Client: What is the starting design, and how does it sit on its target?

Consultant: It is a nanobody against a dinitrogenase iron-molybdenum cofactor biosynthesis domain-containing protein from Desulfosporosinus, possibly just one domain of it. All structures and outcomes here are computed predictions, with no experimental check.

Target: MAKKIAIPTNGEVLDAHFGRAAAFTVFEIEGQTARLVEVLSTVGLQHQHEGLANMFKNKGVEVLVCGGIGGGMINGLNAVGLQVVSGASGRVADVAQAYAEGKVVSTGSVCQHDHGHDHGHDHGHSCH

Starting nanobody: EVQLVESGGGLVQAGGSLRLSCVASGIIFIGGLMAWYRQPPGNERDWVATILDSMEAYADSVKGRFTVSRDNAKNTLYLQMNSLEPEDTATYYCWDNARNIWGQGTLVTVSS

Predicted structure:
Amino acid sequence: MAKKIAIPTNGEVLDAHFGRAAAFTVFEIEGQTARLVEVLSTVGLQHQHEGLANMFKNKGVEVLVCGGIGGGMINGLNAVGLQVVSGASGRVADVAQAYAEGKVVSTGSVCQHDHGHDHGHDHGHSCH
Amino acid sequence: EVQLVESGGGLVQAGGSLRLSCVASGIIFIGGLMAWYRQPPGNERDWVATILDSMEAYADSVKGRFTVSRDNAKNTLYLQMNSLEPEDTATYYCWDNARNIWGQGTLVTVSS
């Protein structure tokens, strides 16, 4: 089963602020191997959550692997069927491969505050 | 100032080959994400090929015909284009992700 993941990218490292990343690298996961398959430019999509979600959906991206991300954004991406894995850092190639090997899990780097608005089945928090 | 300058474009007959170069000033290419895009006449800019570290990826329309590479000693990104088709006619652009900068482009015209 091939799965596509996207990683916000700045040069060769994961861009810690996915919403402002100029590009996302897309990897296809086959077994325990990640293969680079595309780059997605965000030109004209900055600060447009709907535009980013549509781009990911149109490219068949199933998972966003990122650093920090707000709870409202997670909810928006989940609503279009995108899974979010937060708390990742380091070189994009290493993150993609670690994901393929099952070594990347969401961590406490996502804010753990009591939240304002959250839908009733997800208690995630936003990070600023 | 950091600039990307493409060269190597021109007029070529279908089936021919060209090698495009993208020379960077003021930066050093070390492993980072760079890409080639192209803009056919009257159309949007399309992704062609990407290099990141030692990994490469290609648009389906160019797989097996185009090869991206880089020479860090010369600060140069290359696109080797083989088996060119009229549909490859476009202005080709080099892009550096880290600085989000584009070159001015080099025109490739493929005649039948």
């Amino acid at each position: 089963m091939a799965k596509k993941i996207a990683i916000p990218t700045n040069g060769e490292v994961l861009d810690a602020h996915f919403g402002r990343a100029a590009a996302f690298t897309v990897f296809e996961i086959e077994g325990q191997t990640a293969r680079l398959v595309e780059v997605l430019s965000t030109v004209g999509l900055q600060h447009q959550h709907e535009g980013l979600a549509n781009m990911f959906k149109n490219k068949g991206v199933e998972v966003l692997v990122c650093g920090g991300i707000g709870g409202g954004m997670i909810n928006g991406l989940n609503a279009v069927g995108l899974q979010v894995v937060s708390g990742a850092s380091g070189r994009v190639a290493d993150v993609a491969q670690a994901y393929a090997e099952g070594k990347v899990v969401s961590t406490g780097s996502v804010c753990q505050h009591d939240h304002g608005h959250d839908h009733g089945h997800d208690h995630g928090h936003s990070c600023h | 100032e950091v600039q990307l300058v493409e060269s190597g474009g021109g007029l070529v007959q279908a089936g021919g080959s060209l090698r495009l170069s993208c020379v960077a000033s003021g930066i050093i290419f070390i492993g980072g994400l760079m890409a080639w895009y192209r803009q056919p006449p009257g159309n949007e800019r399309d992704w062609v090929a990407t290099i990141l570290d030692s990994m490469e990826a290609y648009a389906d329309s160019v797989k097996g015909r185009f090869t991206v590479s880089r020479d860090n000693a010369k600060n140069t990104l290359y696109l080797q284009m083989n088996s060119l088709e009229p549909e490859d006619t476009a202005t080709y652009y080099c892009w550096d992700n880290a600085r989000n900068i584009w070159g001015q482009g080099t025109l490739v015209t493929v005649s039948s």

Numbering runs sequentially along each chain, without an antibody scheme. In CDR1, Leu33 rests on the target's Thr9, Thr25 and Val39 and makes a backbone-to-backbone hydrogen bond with its Gly11. Framework Trp47 and CDR2 residues Thr50, Leu52, Met55 and Ala57 cover a patch including the target's Phe27, Leu36 to Val39, Val92 and Ala93, while Asp53 pairs with its Arg91. In CDR3, Trp95 and Asn100 touch the target's Ala23 and Ala22, and Asn97 hydrogen-bonds to the backbone of its Thr9 and Gly11. This design is the parent sequence until a mutant outranks it.

Client: What happens with tyrosine in place of Gly31 and glutamine in place of Leu52?

Consultant: The mutant ranks far lower, with no reliable binding pose. In the parent sequence, Gly31 grazes the target's Glu12, and Leu52 lies against that residue and Val92. Added bulk or lost hydrophobic packing could be responsible.

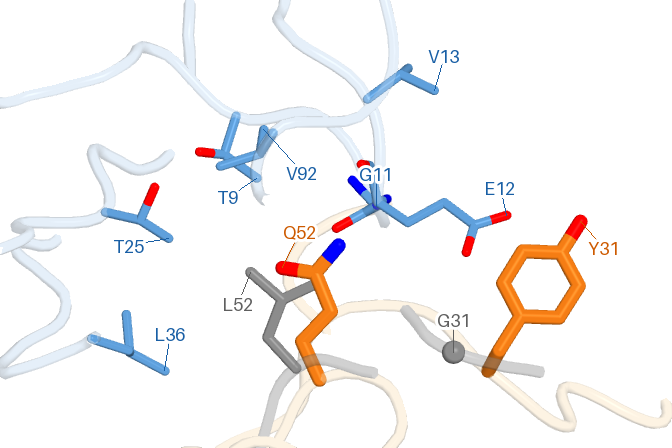
Tyrosine in place of Gly31 and glutamine in place of Leu52, overlaid on the parent pose near target Glu12 and Val92, with old side chains gray, new ones orange and target residues blue. Each close-up shows one of several predicted models, with close polar atoms joined by dashes; the discussion ignores those that don't recur across predictions.

Client: And phenylalanine in place of Leu33?

Consultant: The predicted effect is strongly negative, and the model cannot place the nanobody with confidence. Phenylalanine is hydrophobic too, but its rigid ring may not fit where leucine meets the target's Thr9, Thr25 and Val39.

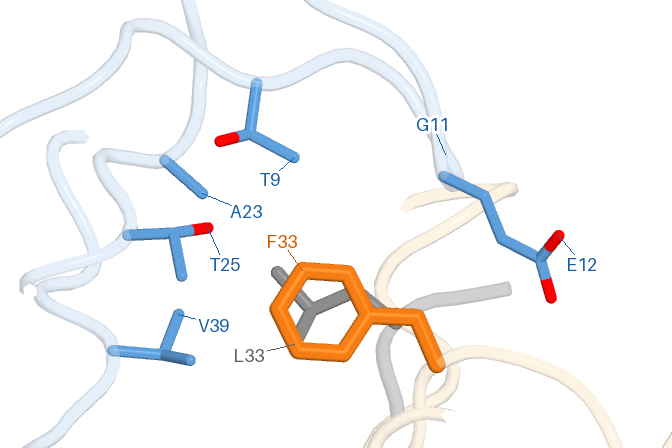
Phenylalanine in place of Leu33, with target Thr9, Thr25 and Val39.

Client: How about isoleucine in place of Gly32 and valine in place of Leu52?

Consultant: Predicted binding is greatly reduced, with no dependable pose. Gly32 brushes the target's Gly11 and Glu12, where a branched side chain might distort the loop. Valine may also fall short of the target's Val92.

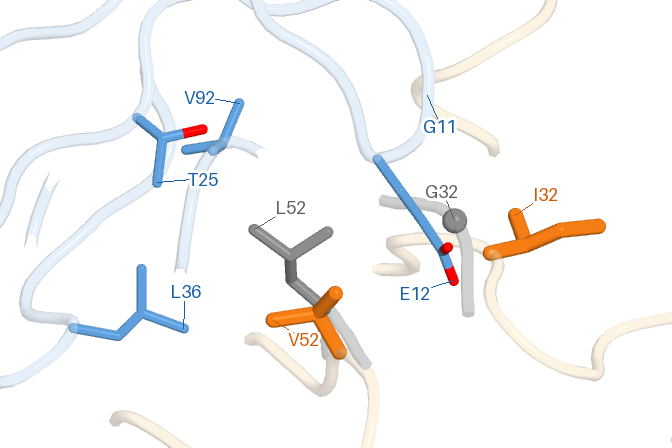
Isoleucine in place of Gly32 and valine in place of Leu52, near target Gly11, Glu12 and Val92.

Client: Asparagine in place of Leu33, with tryptophan in place of Leu52?

Consultant: This ranks much lower, and its placement is uncertain. One leucine that packs against the target turns polar and the other becomes much bulkier, so either could be the cause.

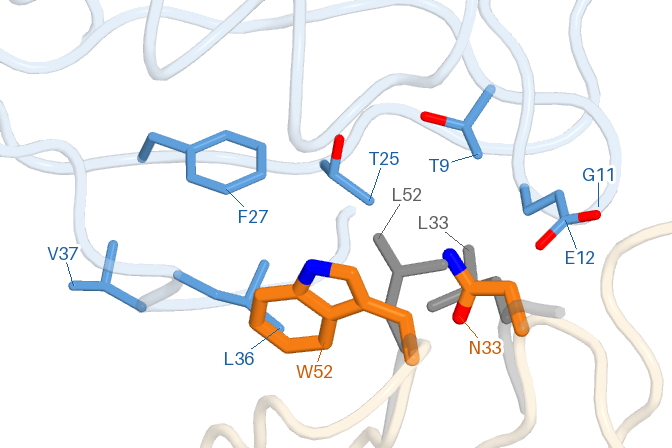
Asparagine in place of Leu33 and tryptophan in place of Leu52, overlaid on the parent pose near target Thr9, Glu12 and Thr25.

Client: What about lysine in place of Leu33 and threonine in place of Asn100?

Consultant: The pair has a large negative predicted effect and yields no trustworthy pose. Lysine would bring a charge to the uncharged spot leucine occupies, and Asn100's contact with the target's Ala22 may be disturbed too.

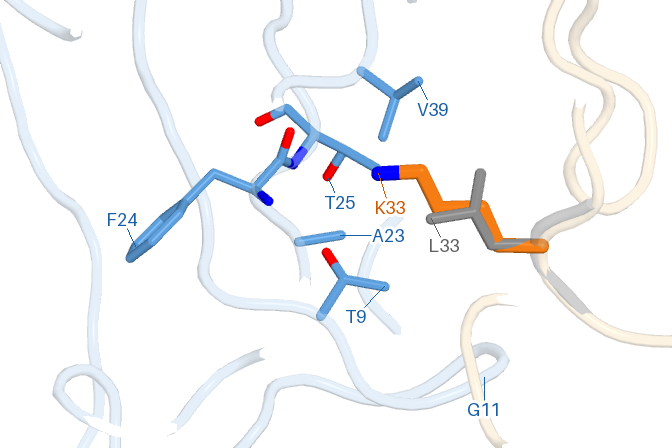
Lysine in place of Leu33, overlaid on the parent pose beside target Thr9, Thr25 and Val39.

Client: Isoleucine in place of Leu33, and glycine in place of Asn97?

Consultant: Predicted binding is sharply reduced, again without a settled pose. Isoleucine branches closer to the backbone than leucine, and glycine has no side chain to bond to the target's Thr9 and Gly11. Their effects can't be separated here.

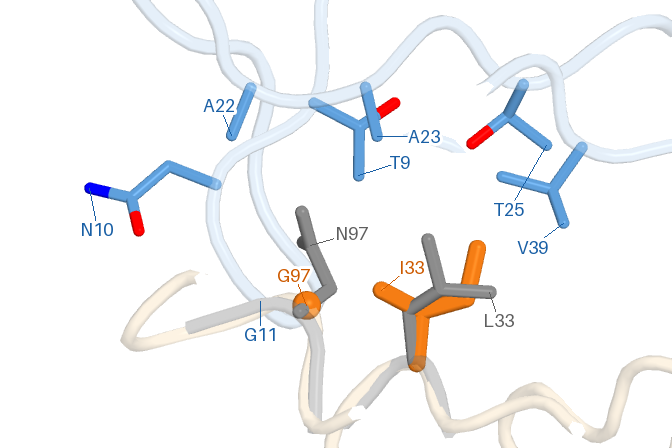
Isoleucine in place of Leu33 and glycine in place of Asn97, near target Thr9, Gly11 and Thr25.

Client: What does asparagine in place of Leu33 do alone?

Consultant: It ranks far lower, with no credible pose, so it is damaging even without the tryptophan. Asparagine resembles leucine in outline, which suggests that this spot needs nonpolar character as well as shape.

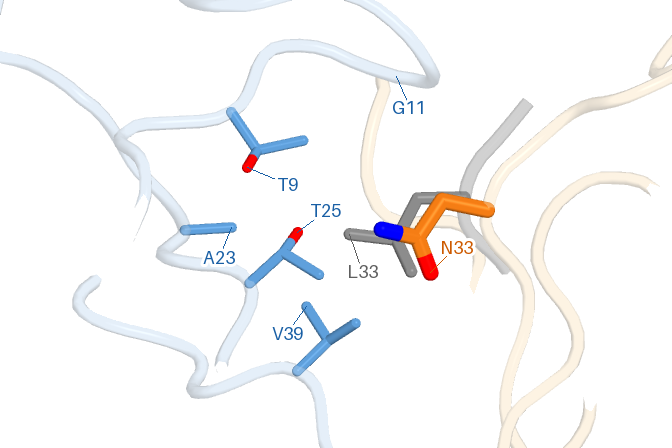
Asparagine in place of Leu33, with target Thr9, Gly11 and Thr25.

Client: And histidine in place of both Leu33 and Glu56?

Consultant: The predicted effect is heavily negative, leaving the pose unresolved. Glu56 only skims the target's Leu36, so I suspect the polar ring at binder position 33, though neither substitution is isolated.

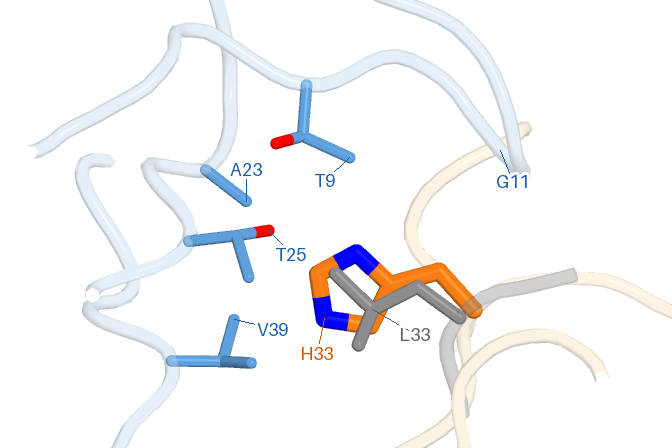
Histidine in place of Leu33, near target Thr9, Thr25 and Val39.

Client: Arginine in place of Leu52, with isoleucine in place of Asn97?

Consultant: This mutant ranks well below the parent sequence and has no convincing pose. Arginine could in principle pair with the target's Glu12, but it may suit the neighboring Val92 poorly. Isoleucine cannot make asparagine's side-chain hydrogen bonds.

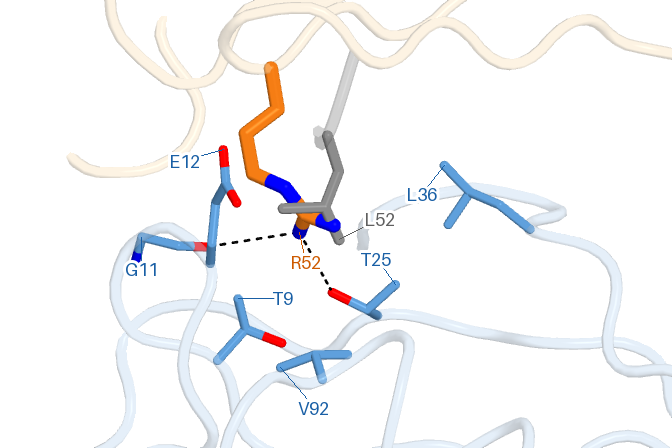
Arginine in place of Leu52, near target Glu12 and Val92.

Client: How does threonine in place of Leu33 fare?

Consultant: Predicted binding is much reduced, and no clear pose emerges. Shorter and more polar, threonine probably cannot reproduce leucine's packing. With larger and smaller residues both losing, the fit appears very specific.

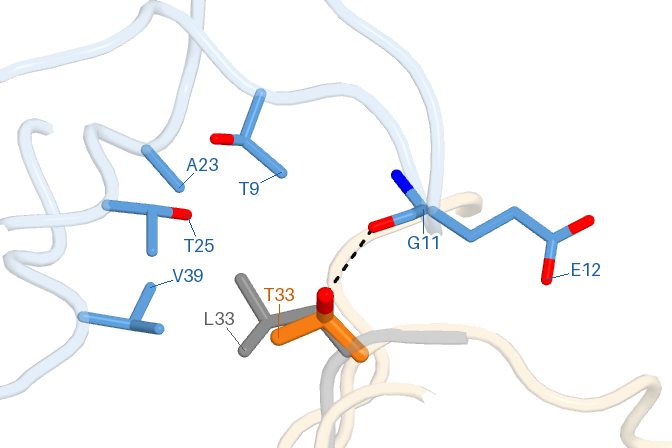
Threonine in place of Leu33, with target Thr9, Thr25 and Val39.

Client: And isoleucine in place of Leu52?

Consultant: It ranks lower, though the nanobody still docks. Isoleucine keeps the contact with the target's Glu12 but loses Val92. Elsewhere, Leu33 leaves the target's Thr25, while Trp95 gains its Ala22. Moving the branch point seems enough to unsettle nearby packing.

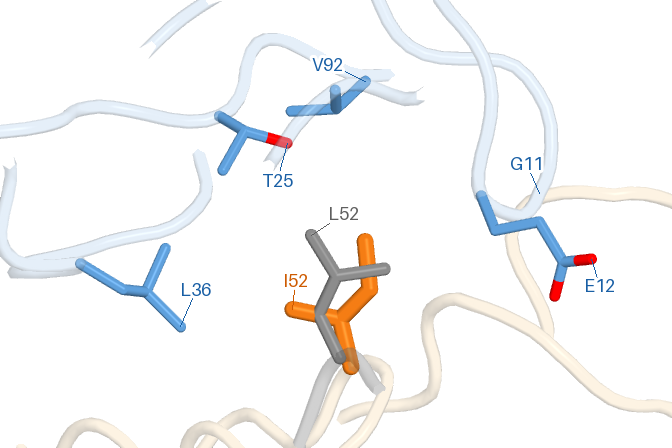
Isoleucine in place of Leu52, with target Glu12, Thr25 and Val92.

Client: What about aspartate in place of Gly31?

Consultant: Predicted binding is improved, and this mutant becomes the parent sequence. Like glycine, the aspartate only grazes the target's Glu12, so the contacts don't explain the gain.

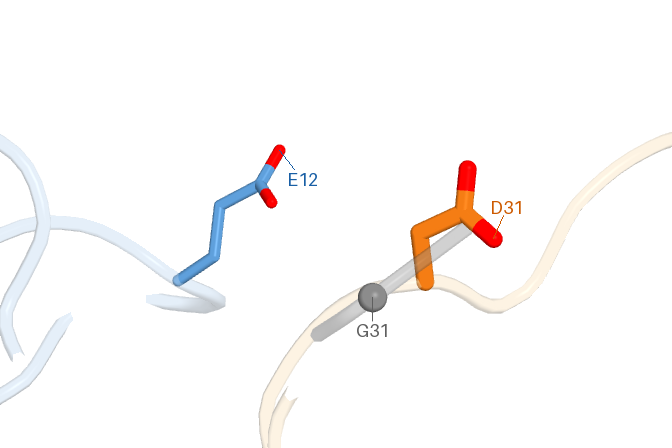
Aspartate in place of Gly31, beside target Glu12.

Client: Leucine in place of Trp95, and tyrosine in place of Asn97?

Consultant: The mutant ranks far lower. Leucine loses tryptophan's contact with the target's Ala23. Tyrosine lies against the target's Gly11 and Val39, without asparagine's hydrogen bonds. Although Leu52 picks up the target's Ala93, Leu33 loses Thr9, Thr25 and its backbone bond to Gly11. The new packing apparently cannot make up for those anchors.

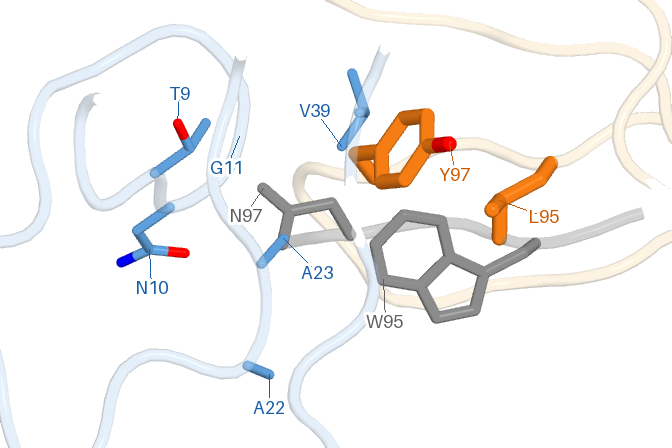
Leucine in place of Trp95 and tyrosine in place of Asn97, near target Gly11, Ala23 and Val39.

Client: Isoleucine in place of Thr50, with glutamate in place of Asp53?

Consultant: The predicted effect is positive, and both substitutions join the parent sequence. Threonine by now touches the target's Leu36 and Val39; isoleucine keeps both and adds Glu38. Glutamate preserves the salt bridge to the target's Arg91. Meanwhile, Leu33 loses the target's Val39 and Asn100 its Ala22. Fuller hydrophobic coverage of the strand may help, but so may the longer acid.

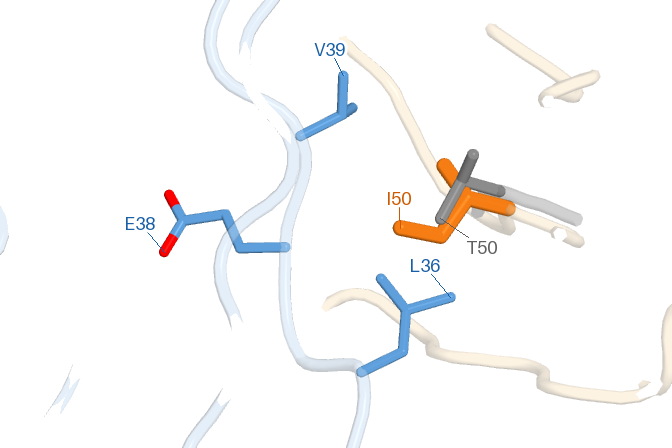
Isoleucine in place of Thr50, with target Leu36, Glu38 and Val39.

Client: On that background, what about phenylalanine in place of Leu33 and threonine in place of Ala57?

Consultant: Predicted binding is severely reduced, with no reliable pose. Phenylalanine was already costly alone, so this says little about whether threonine fits where Ala57 meets the target's Leu36 and Val37.

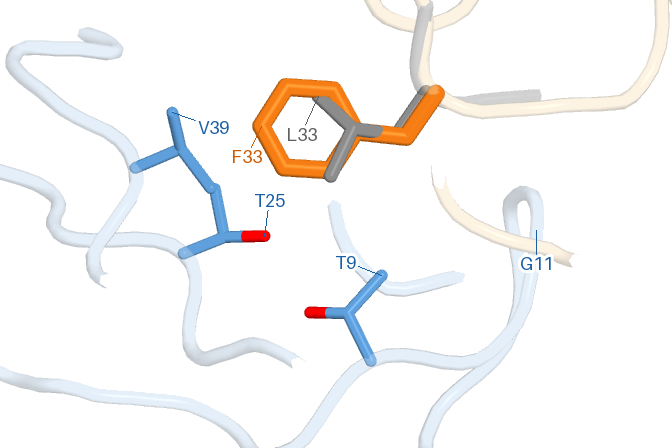
Phenylalanine in place of Leu33, near target Thr9, Gly11 and Thr25.

Client: Arginine in place of Glu53, and serine in place of Asn97?

Consultant: That ranks lower. Arginine finds a salt bridge with the target's Asp94, but sets a positive charge beside its Arg91, glutamate's former partner. Serine keeps the hydrogen bond to the target's Gly11 but loses the contact with Thr9. Leu33 also leaves the target's Thr25, and Asp31 comes near its like-charged Glu12. Both repulsion and looser packing could contribute.

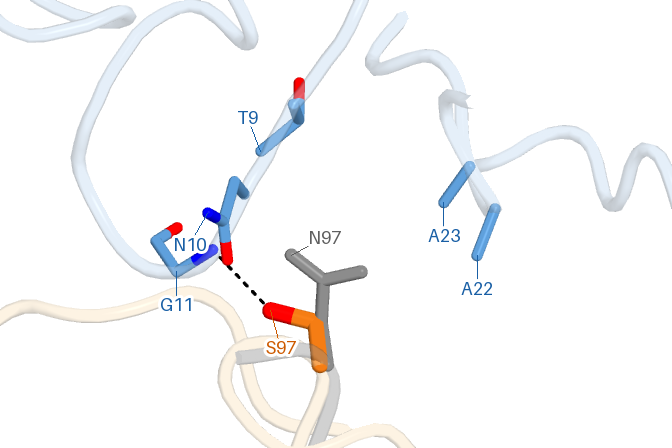
Serine in place of Asn97, near target Thr9 and Gly11.

Client: And serine in place of Phe29, with proline in place of Ile30?

Consultant: Predicted binding is improved, and both are kept. Neither original residue has a lasting contact with the target. Serine now hydrogen-bonds to the target's Glu12, and Asp31 settles against that residue too. Proline makes no steady contact but might stiffen the loop, so the credit stays with the pair.

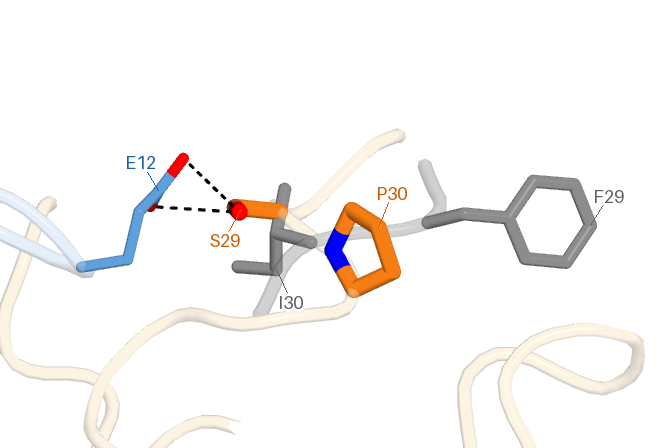
Serine in place of Phe29 and proline in place of Ile30, near target Glu12, with the earlier binder overlaid on the new pose.

Client: Which design is best overall?

Consultant: That mutant, which carries Ser29, Pro30, Asp31, Ile50 and Glu53. It ranks far higher than the start and has a confidently predicted interface, in which Asp31 also forms a salt bridge with the target's Arg91.

Final nanobody: EVQLVESGGGLVQAGGSLRLSCVASGIISPDGLMAWYRQPPGNERDWVAIILESMEAYADSVKGRFTVSRDNAKNTLYLQMNSLEPEDTATYYCWDNARNIWGQGTLVTVSS

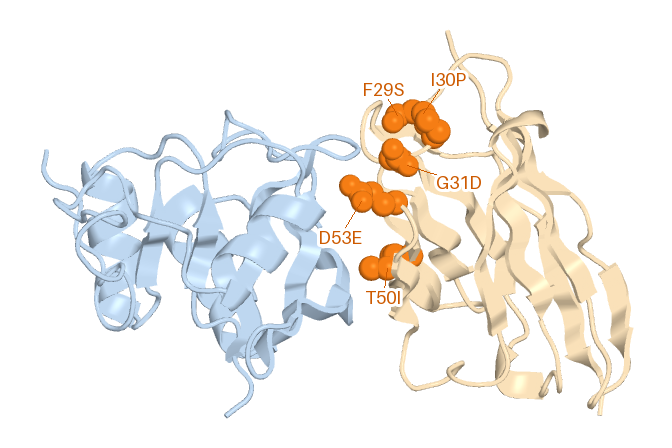
The whole final complex, with the target pale blue, the binder pale orange and side chains that differ from the start as orange spheres.

Client: So what does this target want from a binder?

Consultant: The predictions favor leucine at binder position 33, against the target's Thr9 and Thr25 with a backbone bond to Gly11, and leucine at 52, reaching its Val92. Around these, they favor hydrophobic cover from Trp47, Ile50, Met55 and Ala57 over the target's Leu36 to Val39. Trp95 and Asn97 look worth keeping, the latter for its hydrogen bonds to the target's backbone, though neither is changed alone. At the edge, the higher-ranking designs offer acids at binder positions 31 and 53 near the target's Arg91, and the best adds a small hydrogen-bond donor at 29 for its Glu12.

The predictions argue against aromatic, polar or differently branched replacements for either leucine and, more tentatively, against a positive charge facing the target's Arg91 or the loss of the binder's Asn97.